Scientist: What is the target, and where does the binder sit on it?

Colleague: It is a bacterial protein containing a pyridoxamine 5'-phosphate oxidase N-terminal domain. The site spans strands, loops and helices, mixing nonpolar patches with polar and charged side chains. Every structure and every effect on binding here comes from computation, not from measurement.

Scientist: The target sequence is: MTTAVEYLKINPVFHIATVDGTKARVRPFGFSMKRNNALYFCTNKTKDVYKQMSQNPEVEISDMGSDGTWLRIRGRIAFDDSRDAKIQAFAESENLLKIYPKGADDETFVTFYFVEAVATLFSFTAAPKNIPLV

The starting design, a 72-residue minibinder, is: QKLSSMTEGEREAAFAYLVDVLQEENNEVAKEYLIGDDPDIDINDEDDLYRLFERYLEENGELTLADFYQIF

Backbone model:
């Protein structure tokens, strides 16, 4: 069974939409992981996306598959600033150390995850289908 | 797909992403890493950003596109 995290791994450039006051904002992301039966991402506290999600945790993800499908994930996020979450992110993408040489000790690096979300897989050939996050 | 062997489309998308990272998201970690104190880079000058992008590709050609999108 295809899960959202597996889909994001296969189609690794996805877009996250956030709310900035009354305006929509969107940008590409490339990192995701499964942790504690939840779908996790990472960012840093200097970015506008961090400030936006801190003020309003509602997000939507869009990801285009190379097979003519696309994924939408809509939900609410929470931040996880724990050292263990950071250790896992750096273990899963060691190239993050290139820009965060302190690794899990970097105070600006943060993970976040969906506390509640619906992931829906779309195609041109079948009805939309809800899929598990993880 | 390694950065050293991208198609034209992949290269164009990667450059657009780097511009977004530097201009639209205010990613200060990326700005410090890619530009630092370099006086020859104007963040608002697309030609300067393309030179920066080419330098990055020369130094990191063995990385994959997935690595590139995960780092920033």
């Amino acid at each position: 069974m295809t899960t959202a995290v597996e889909y994001l791994k296969i189609n690794p450039v996805f877009h996250i939409a956030t709310v900035d006051g009354t305006k929509a904002r969107v940008r590409p992301f490339g990192f995701s992981m499964k942790r504690n039966n939840a779908l996790y991402f990472c960012t840093n506290k200097t970015k506008d996306v961090y400030k936006q999600m801190s003020q309003n945790p509602e997000v939507e993800i869009s990801d285009m598959g190379s097979d003519g499908t696309w994924l939408r994930i809509r939900g609410r996020i929470a931040f996880d600033d724990s050292r263990d979450a950071k250790i896992q992110a750096f273990a899963e993408s060691e190239n993050l150390l290139k820009i965060y040489p302190k690794g899990a000790d970097d105070e600006t690096f943060v993970t976040f995850y969906f506390v509640e979300a619906v992931a829906t897989l779309f195609s041109f050939t079948a009805a939309p289908k809800n899929i598990p996050l993880v | 797909q390694k950065l050293s062997s991208m198609t034209e489309g992949e290269r164009e998308a990667a450059f657009a992403y780097l511009v977004d990272v530097l201009q639209e998201e205010n990613n200060e970690v990326a700005k410090e890493y890619l530009i630092g104190d370099d006086p020859d880079i104007d963040i608002n000058d697309e030609d300067d950003l393309y030179r920066l992008f080419e330098r990055y590709l020369e130094e990191n050609g063995e990385l994959t596109l997935a690595d590139f999108y995960q780092i920033f």

How do they meet?

Colleague: Binder residues 25 to 28, running from helix 1 through a loop into helix 2, face the target's Asn44, Thr46, Lys47 and Asp48. Helix 2 also reaches target Lys98 to Tyr100, while helix 4 lies against target Gly30, Phe31, Asn95 and Ile99. Each mutant is compared with the parent sequence, meaning the best design so far, and only a predicted improvement is carried forward.

Scientist: What does Glu8Pro do in the binder's helix 1?

Colleague: Predicted binding is essentially unchanged. Neither residue keeps up any contact with the target. Proline can disrupt a helix, but it appears to be tolerated here.

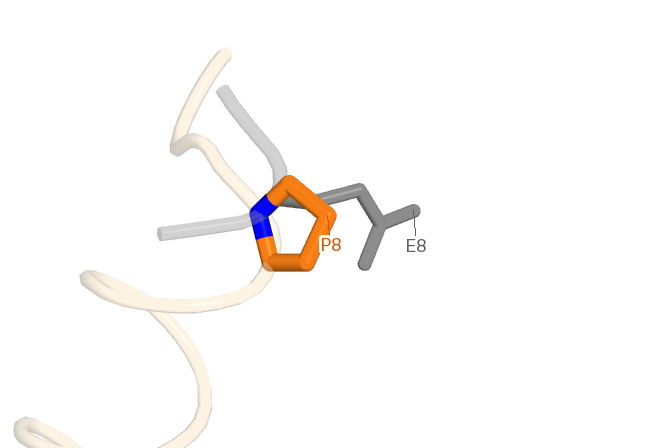
Glu8Pro, with no target residue near enough to draw; close-ups show the old side chain in gray, the new one in orange and target residues in blue. Here and below, any dashes link polar atoms that lie close in one sampled model; only those that persist from model to model count as bonds in the text.

Scientist: And Glu28Ile, in helix 2?

Colleague: The predicted effect is neutral. Isoleucine still rests against target Thr46, though the backbone hydrogen bond to it disappears, as do nearby hydrogen bonds to target Asn44 and Asp48. This polar network seems able to loosen at little cost.

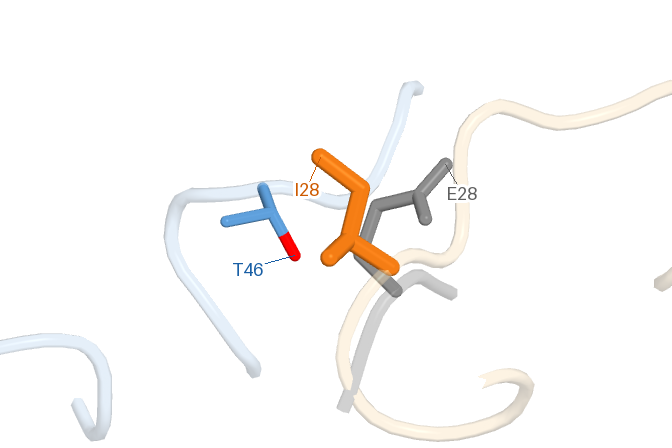
Glu28Ile beside target Thr46.

Scientist: What about Asn60Asp, in the loop before helix 4?

Colleague: By the model, it is about as likely to bind as the parent sequence. Asparagine only grazes target Lys98, whereas aspartate forms a salt bridge with it. Pairing charges means partly stripping them of water, which may cancel the gain.

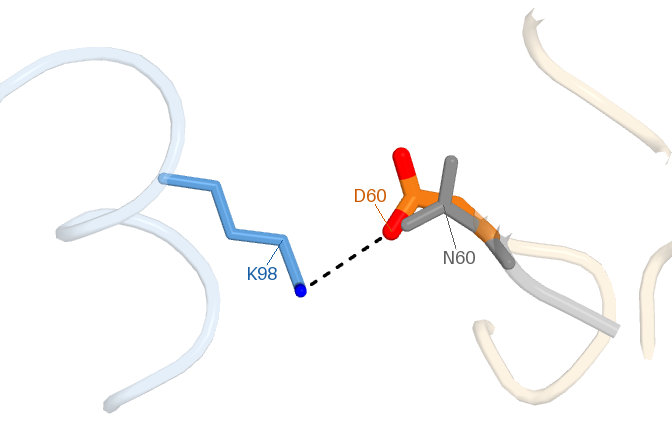
Asn60Asp with target Lys98.

Scientist: Does reversing a charge with Glu28Lys matter?

Colleague: It makes no appreciable difference to predicted binding. Lysine loses the backbone hydrogen bond to target Thr46 and hardly reaches that residue. With acidic, nonpolar and basic residues faring alike, the side chain at binder position 28 probably contributes little.

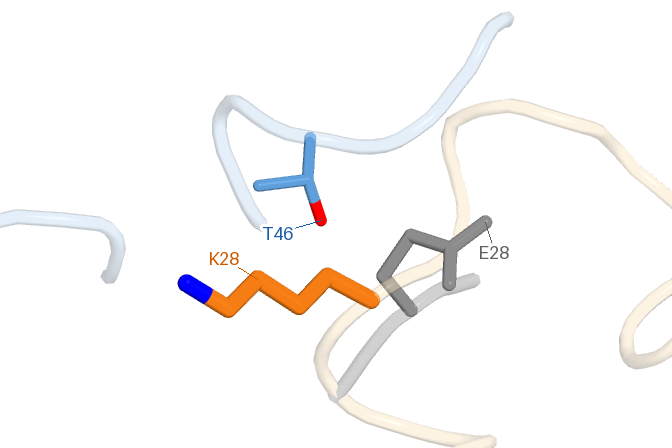
Glu28Lys next to target Thr46.

Scientist: How does Tyr17Val fare, in helix 1?

Colleague: It is predicted to diminish binding. Both residues touch target Pro28, but a flat aromatic ring may cover proline better than a short, branched valine can. Binder Phe72 also loses its contact with target Ile99, so the cost may not be purely local.

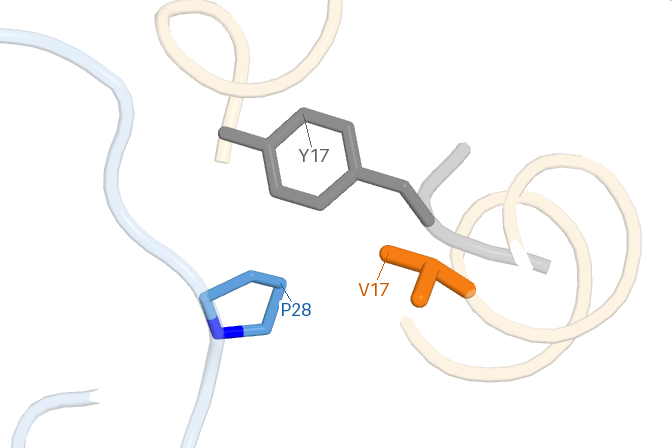
Tyr17Val with target Pro28.

Scientist: And Phe72His, at the binder's C-terminus?

Colleague: This mutant is predicted to bind more weakly. Phenylalanine lies against target Ile99 and makes a backbone hydrogen bond to target Lys47, while histidine only skims both. Its smaller, more polar ring is probably a poorer partner for nonpolar surface.

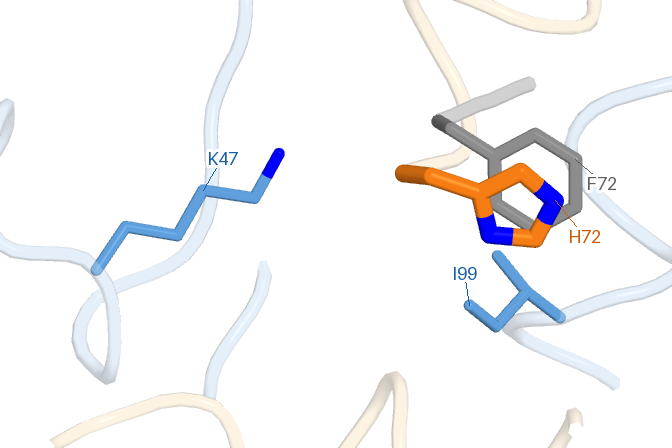
Phe72His with target Lys47 and Ile99.

Scientist: What happens with Ile71Leu, next door in helix 4?

Colleague: The predicted effect is positive, and this mutant becomes the parent sequence. Isoleucine contacts target Asn95 and Ile99; leucine keeps Ile99 and trades polar Asn95 for nonpolar Leu96. The two side chains are the same size, so shape is the likely reason: leucine branches farther from the backbone and may fit this hydrophobic patch better.

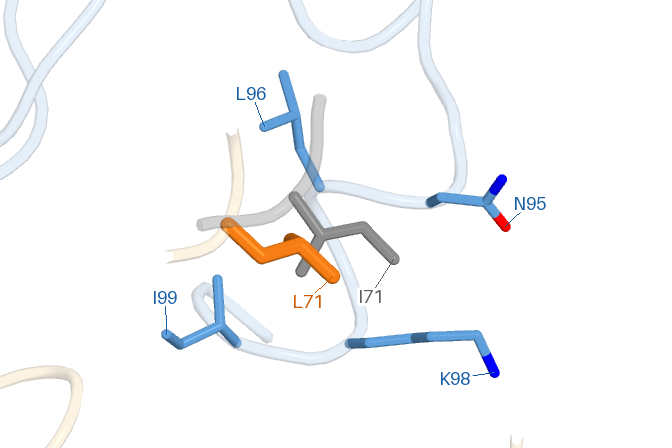
Ile71Leu among target Asn95, Leu96, Lys98 and Ile99.

Scientist: What about Asp67Tyr, in the same helix?

Colleague: It is predicted to diminish binding sharply. Aspartate both touches target Asn95 and hydrogen-bonds to it, whereas tyrosine keeps the contact without the bond. A compact carboxylate is a good acceptor for an amide, so the lost bond, the added bulk or both could be responsible.

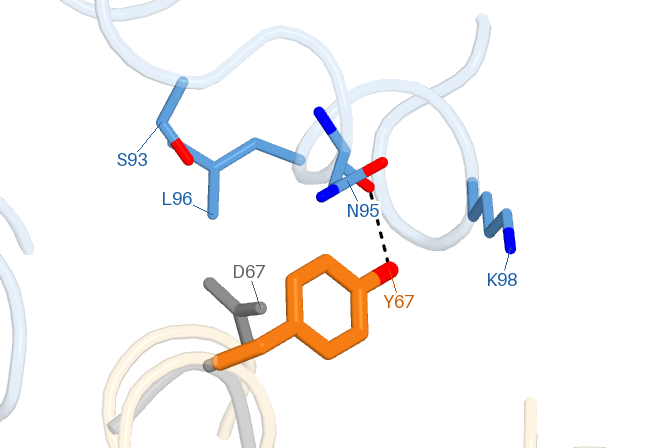
Asp67Tyr with target Ser93, Asn95, Leu96 and Lys98.

Scientist: And Asn27Gly, in the loop between helices 1 and 2?

Colleague: By the model, this mutant is far less likely to bind. Asparagine hydrogen-bonds to target Asn44 and leans on Lys47, but glycine holds no lasting contact. Binder Glu28 also loses its backbone hydrogen bond to target Thr46. Removing the side chain plausibly leaves the loop unanchored and too flexible.

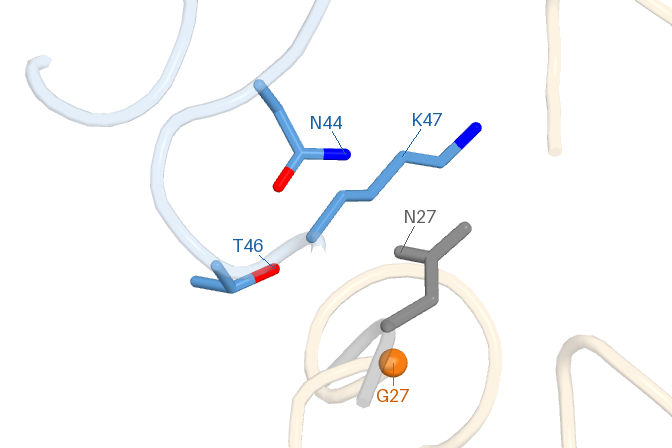
Asn27Gly with target Asn44, Thr46 and Lys47.

Scientist: What does the neighbouring mutation, Asn26Gly, do?

Colleague: It is predicted to boost binding, and joins Ile71Leu in the parent sequence. Asparagine sits against target Asp48 and hydrogen-bonds to it, while glycine merely brushes Thr46, Lys47 and Asp48. The contacts don't explain the gain. Perhaps glycine lets the loop turn with less strain.

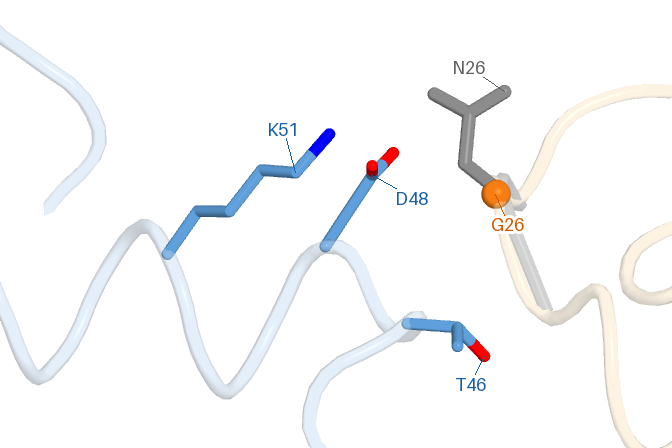
Asn26Gly near target Thr46, Asp48 and Lys51.

Scientist: How about Val29Pro, early in helix 2?

Colleague: Predicted binding stays about level. Proline retains valine's contacts with target Asn44 and Tyr100 and exchanges Ile99 for Thr46. Elsewhere, binder Leu63 leaves target Asn95 and Lys98, while binder Asn60 gains a hydrogen bond to Lys98. Proline often fits a helix's first turn, and these trades may balance.

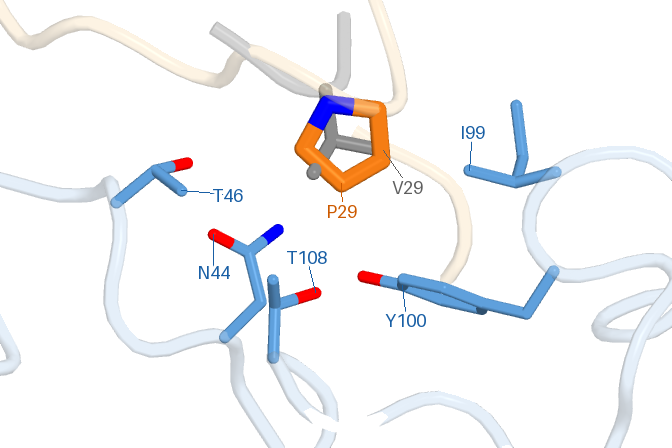
Val29Pro among target Asn44, Thr46, Ile99 and Tyr100.

Scientist: Back in the loop, what does Asn27Asp do?

Colleague: The predicted effect is neutral, so asparagine stays. Aspartate gives up the hydrogen bond to target Asn44 and forms a salt bridge with Lys47. Set beside the glycine result, this suggests that the position needs a polar side chain that engages the target, with some freedom in how it does so.

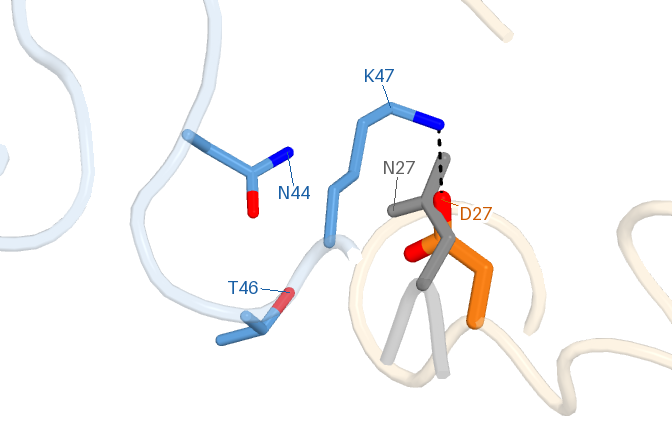
Asn27Asp with target Asn44, Thr46 and Lys47.

Scientist: And Gln70Val, in helix 4?

Colleague: It is predicted to bind about as tightly as the parent sequence. Glutamine lies against target Gly30, Phe31 and Cys42 and hydrogen-bonds to their backbone. Valine's side chain cannot make those bonds, but it touches Gly30, Phe31 and Leu96, and binder Tyr69 picks up target Phe29. Nonpolar contact may make up for the lost bonds.

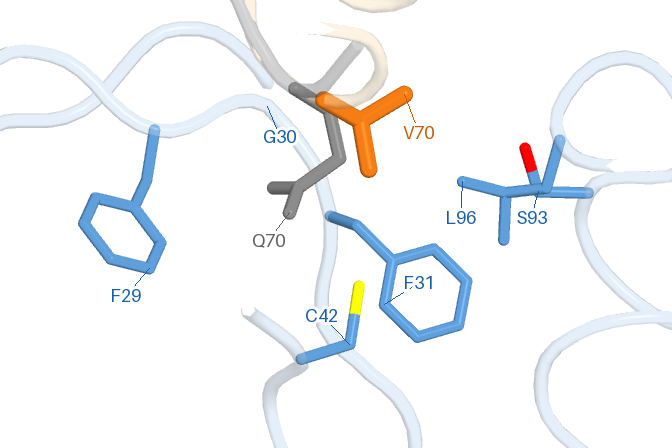
Gln70Val with target Phe29, Gly30, Phe31, Cys42, Ser93 and Leu96.

Scientist: What comes of Asn60His?

Colleague: The model finds no real change in binding. Histidine, like asparagine in this parent sequence, makes only glancing contact with target Lys98, so the ring seems to add nothing.

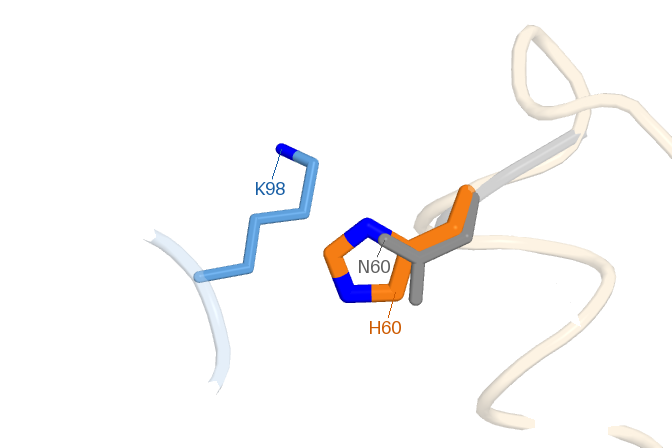
Asn60His beside target Lys98.

Scientist: How does Leu71Ala fare?

Colleague: The predicted effect is strongly negative. Alanine still touches target Ile99 but no longer reaches Leu96, and binder residues 27 and 28 lose their hydrogen bonds to target Asn44 and Thr46. Leucine outdoes both isoleucine and alanine and is the only one to contact Leu96, which suggests that filling this patch takes both size and shape.

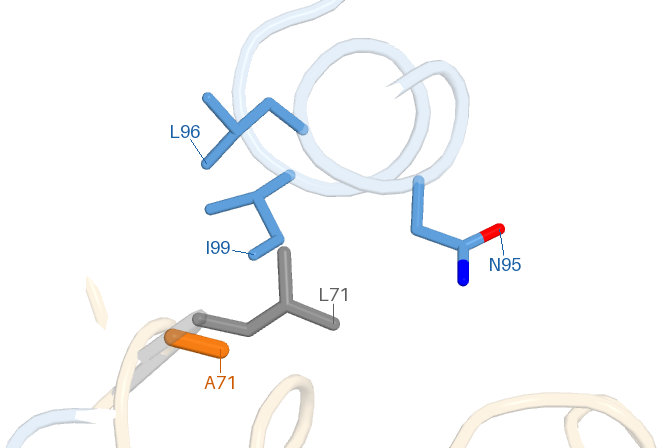
Leu71Ala with target Asn95, Leu96 and Ile99.

Scientist: What about Phe72Lys?

Colleague: The mutant is less likely to bind, by the model. The binder shifts on the target, and residue 72 leaves target Lys47 and Ile99 for Arg27 and Phe29, with a backbone hydrogen bond to Thr43. Binder Asn27 loses its hold on target Asn44 and Lys47. As with histidine, a more polar residue seems a poor substitute for phenylalanine, though the shift makes the cause hard to isolate.

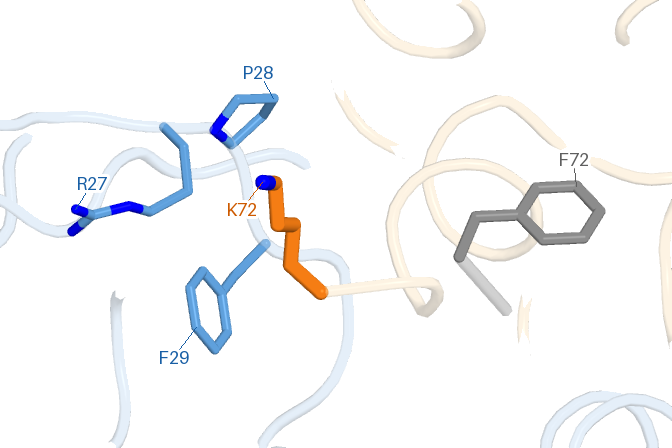
Phe72Lys with target Arg27, Pro28 and Phe29, the old binder overlaid on the new pose.

Scientist: And Lys31Ile, in helix 2?

Colleague: This mutant is predicted to bind more tightly and becomes the parent sequence. Neither side chain has a persistent target contact, so the effect is presumably indirect. Binder Glu25 gains a salt bridge with target Lys47 and a hydrogen bond to the backbone of Asp48, while binder Asn27 moves from target Asn44 and Lys47 to Thr46. Isoleucine may alter how helix 2 sits within the binder, repositioning the loop.

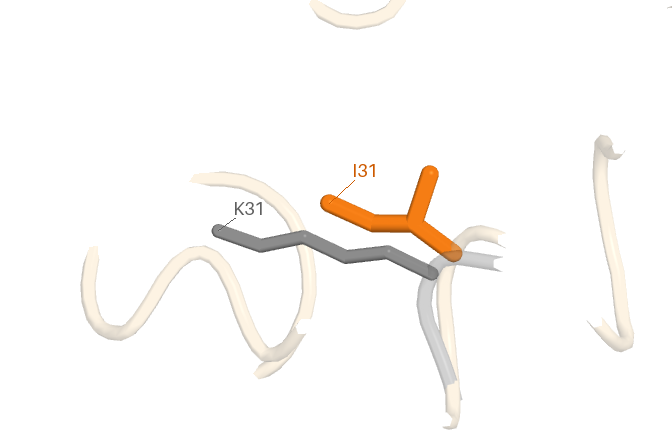
Lys31Ile, with no target residue close enough to draw.

Scientist: What does Asn60Ser do?

Colleague: It is predicted to diminish binding. In this parent sequence asparagine hydrogen-bonds to target Lys98, and the shorter serine loses touch with the target. Binder Glu25 also gives up its new contacts, while Asn27 regains its earlier ones. Aspartate and histidine both stay within reach of Lys98, so reach may matter, although those comparisons involve different parent sequences.

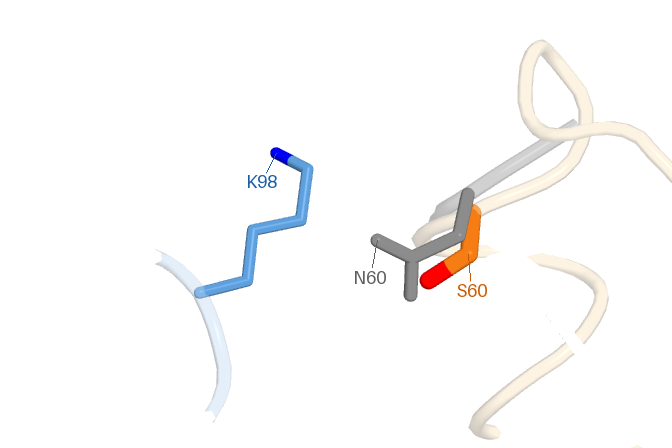
Asn60Ser with target Lys98.

Scientist: Which design comes out best overall?

Colleague: Asn26Gly + Lys31Ile + Ile71Leu. It is predicted to bind far more tightly than the starting design, and its interface is modelled with confidence. Its sequence is: QKLSSMTEGEREAAFAYLVDVLQEEGNEVAIEYLIGDDPDIDINDEDDLYRLFERYLEENGELTLADFYQLF

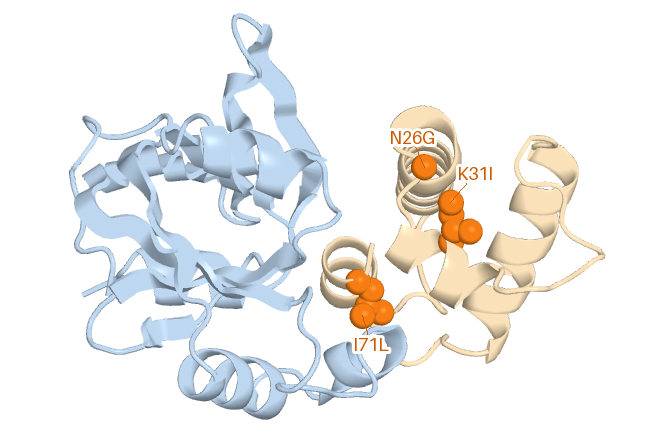
The final complex, with the target pale blue, the binder pale orange and Asn26Gly + Lys31Ile + Ile71Leu marked by orange spheres.

Scientist: So what does this target want from a binder?

Colleague: In helix 4, the predictions favor leucine at binder position 71, against target Leu96 and Ile99, and a compact hydrogen-bond acceptor such as aspartate at 67, facing target Asn95. They favor aromatic residues at binder position 17, on target Pro28, and at 72, although Phe72 keeps only its backbone hydrogen bond in the final design.

Opposite target residues 44 to 48, they favor asparagine or aspartate at binder position 27, with glycine at 26 and isoleucine at 31 apparently helping indirectly. Binder position 60 seems best served by a side chain that reaches target Lys98. Binder positions 8, 28, 29 and 70 tolerate the replacements tried, without gaining from them.

By the same predictions, the changes to avoid most are shrinking Leu71 to alanine, removing the Asn27 side chain and putting bulky tyrosine at 67. Valine at 17, serine at 60, and histidine or lysine at 72 carry smaller but clear predicted costs.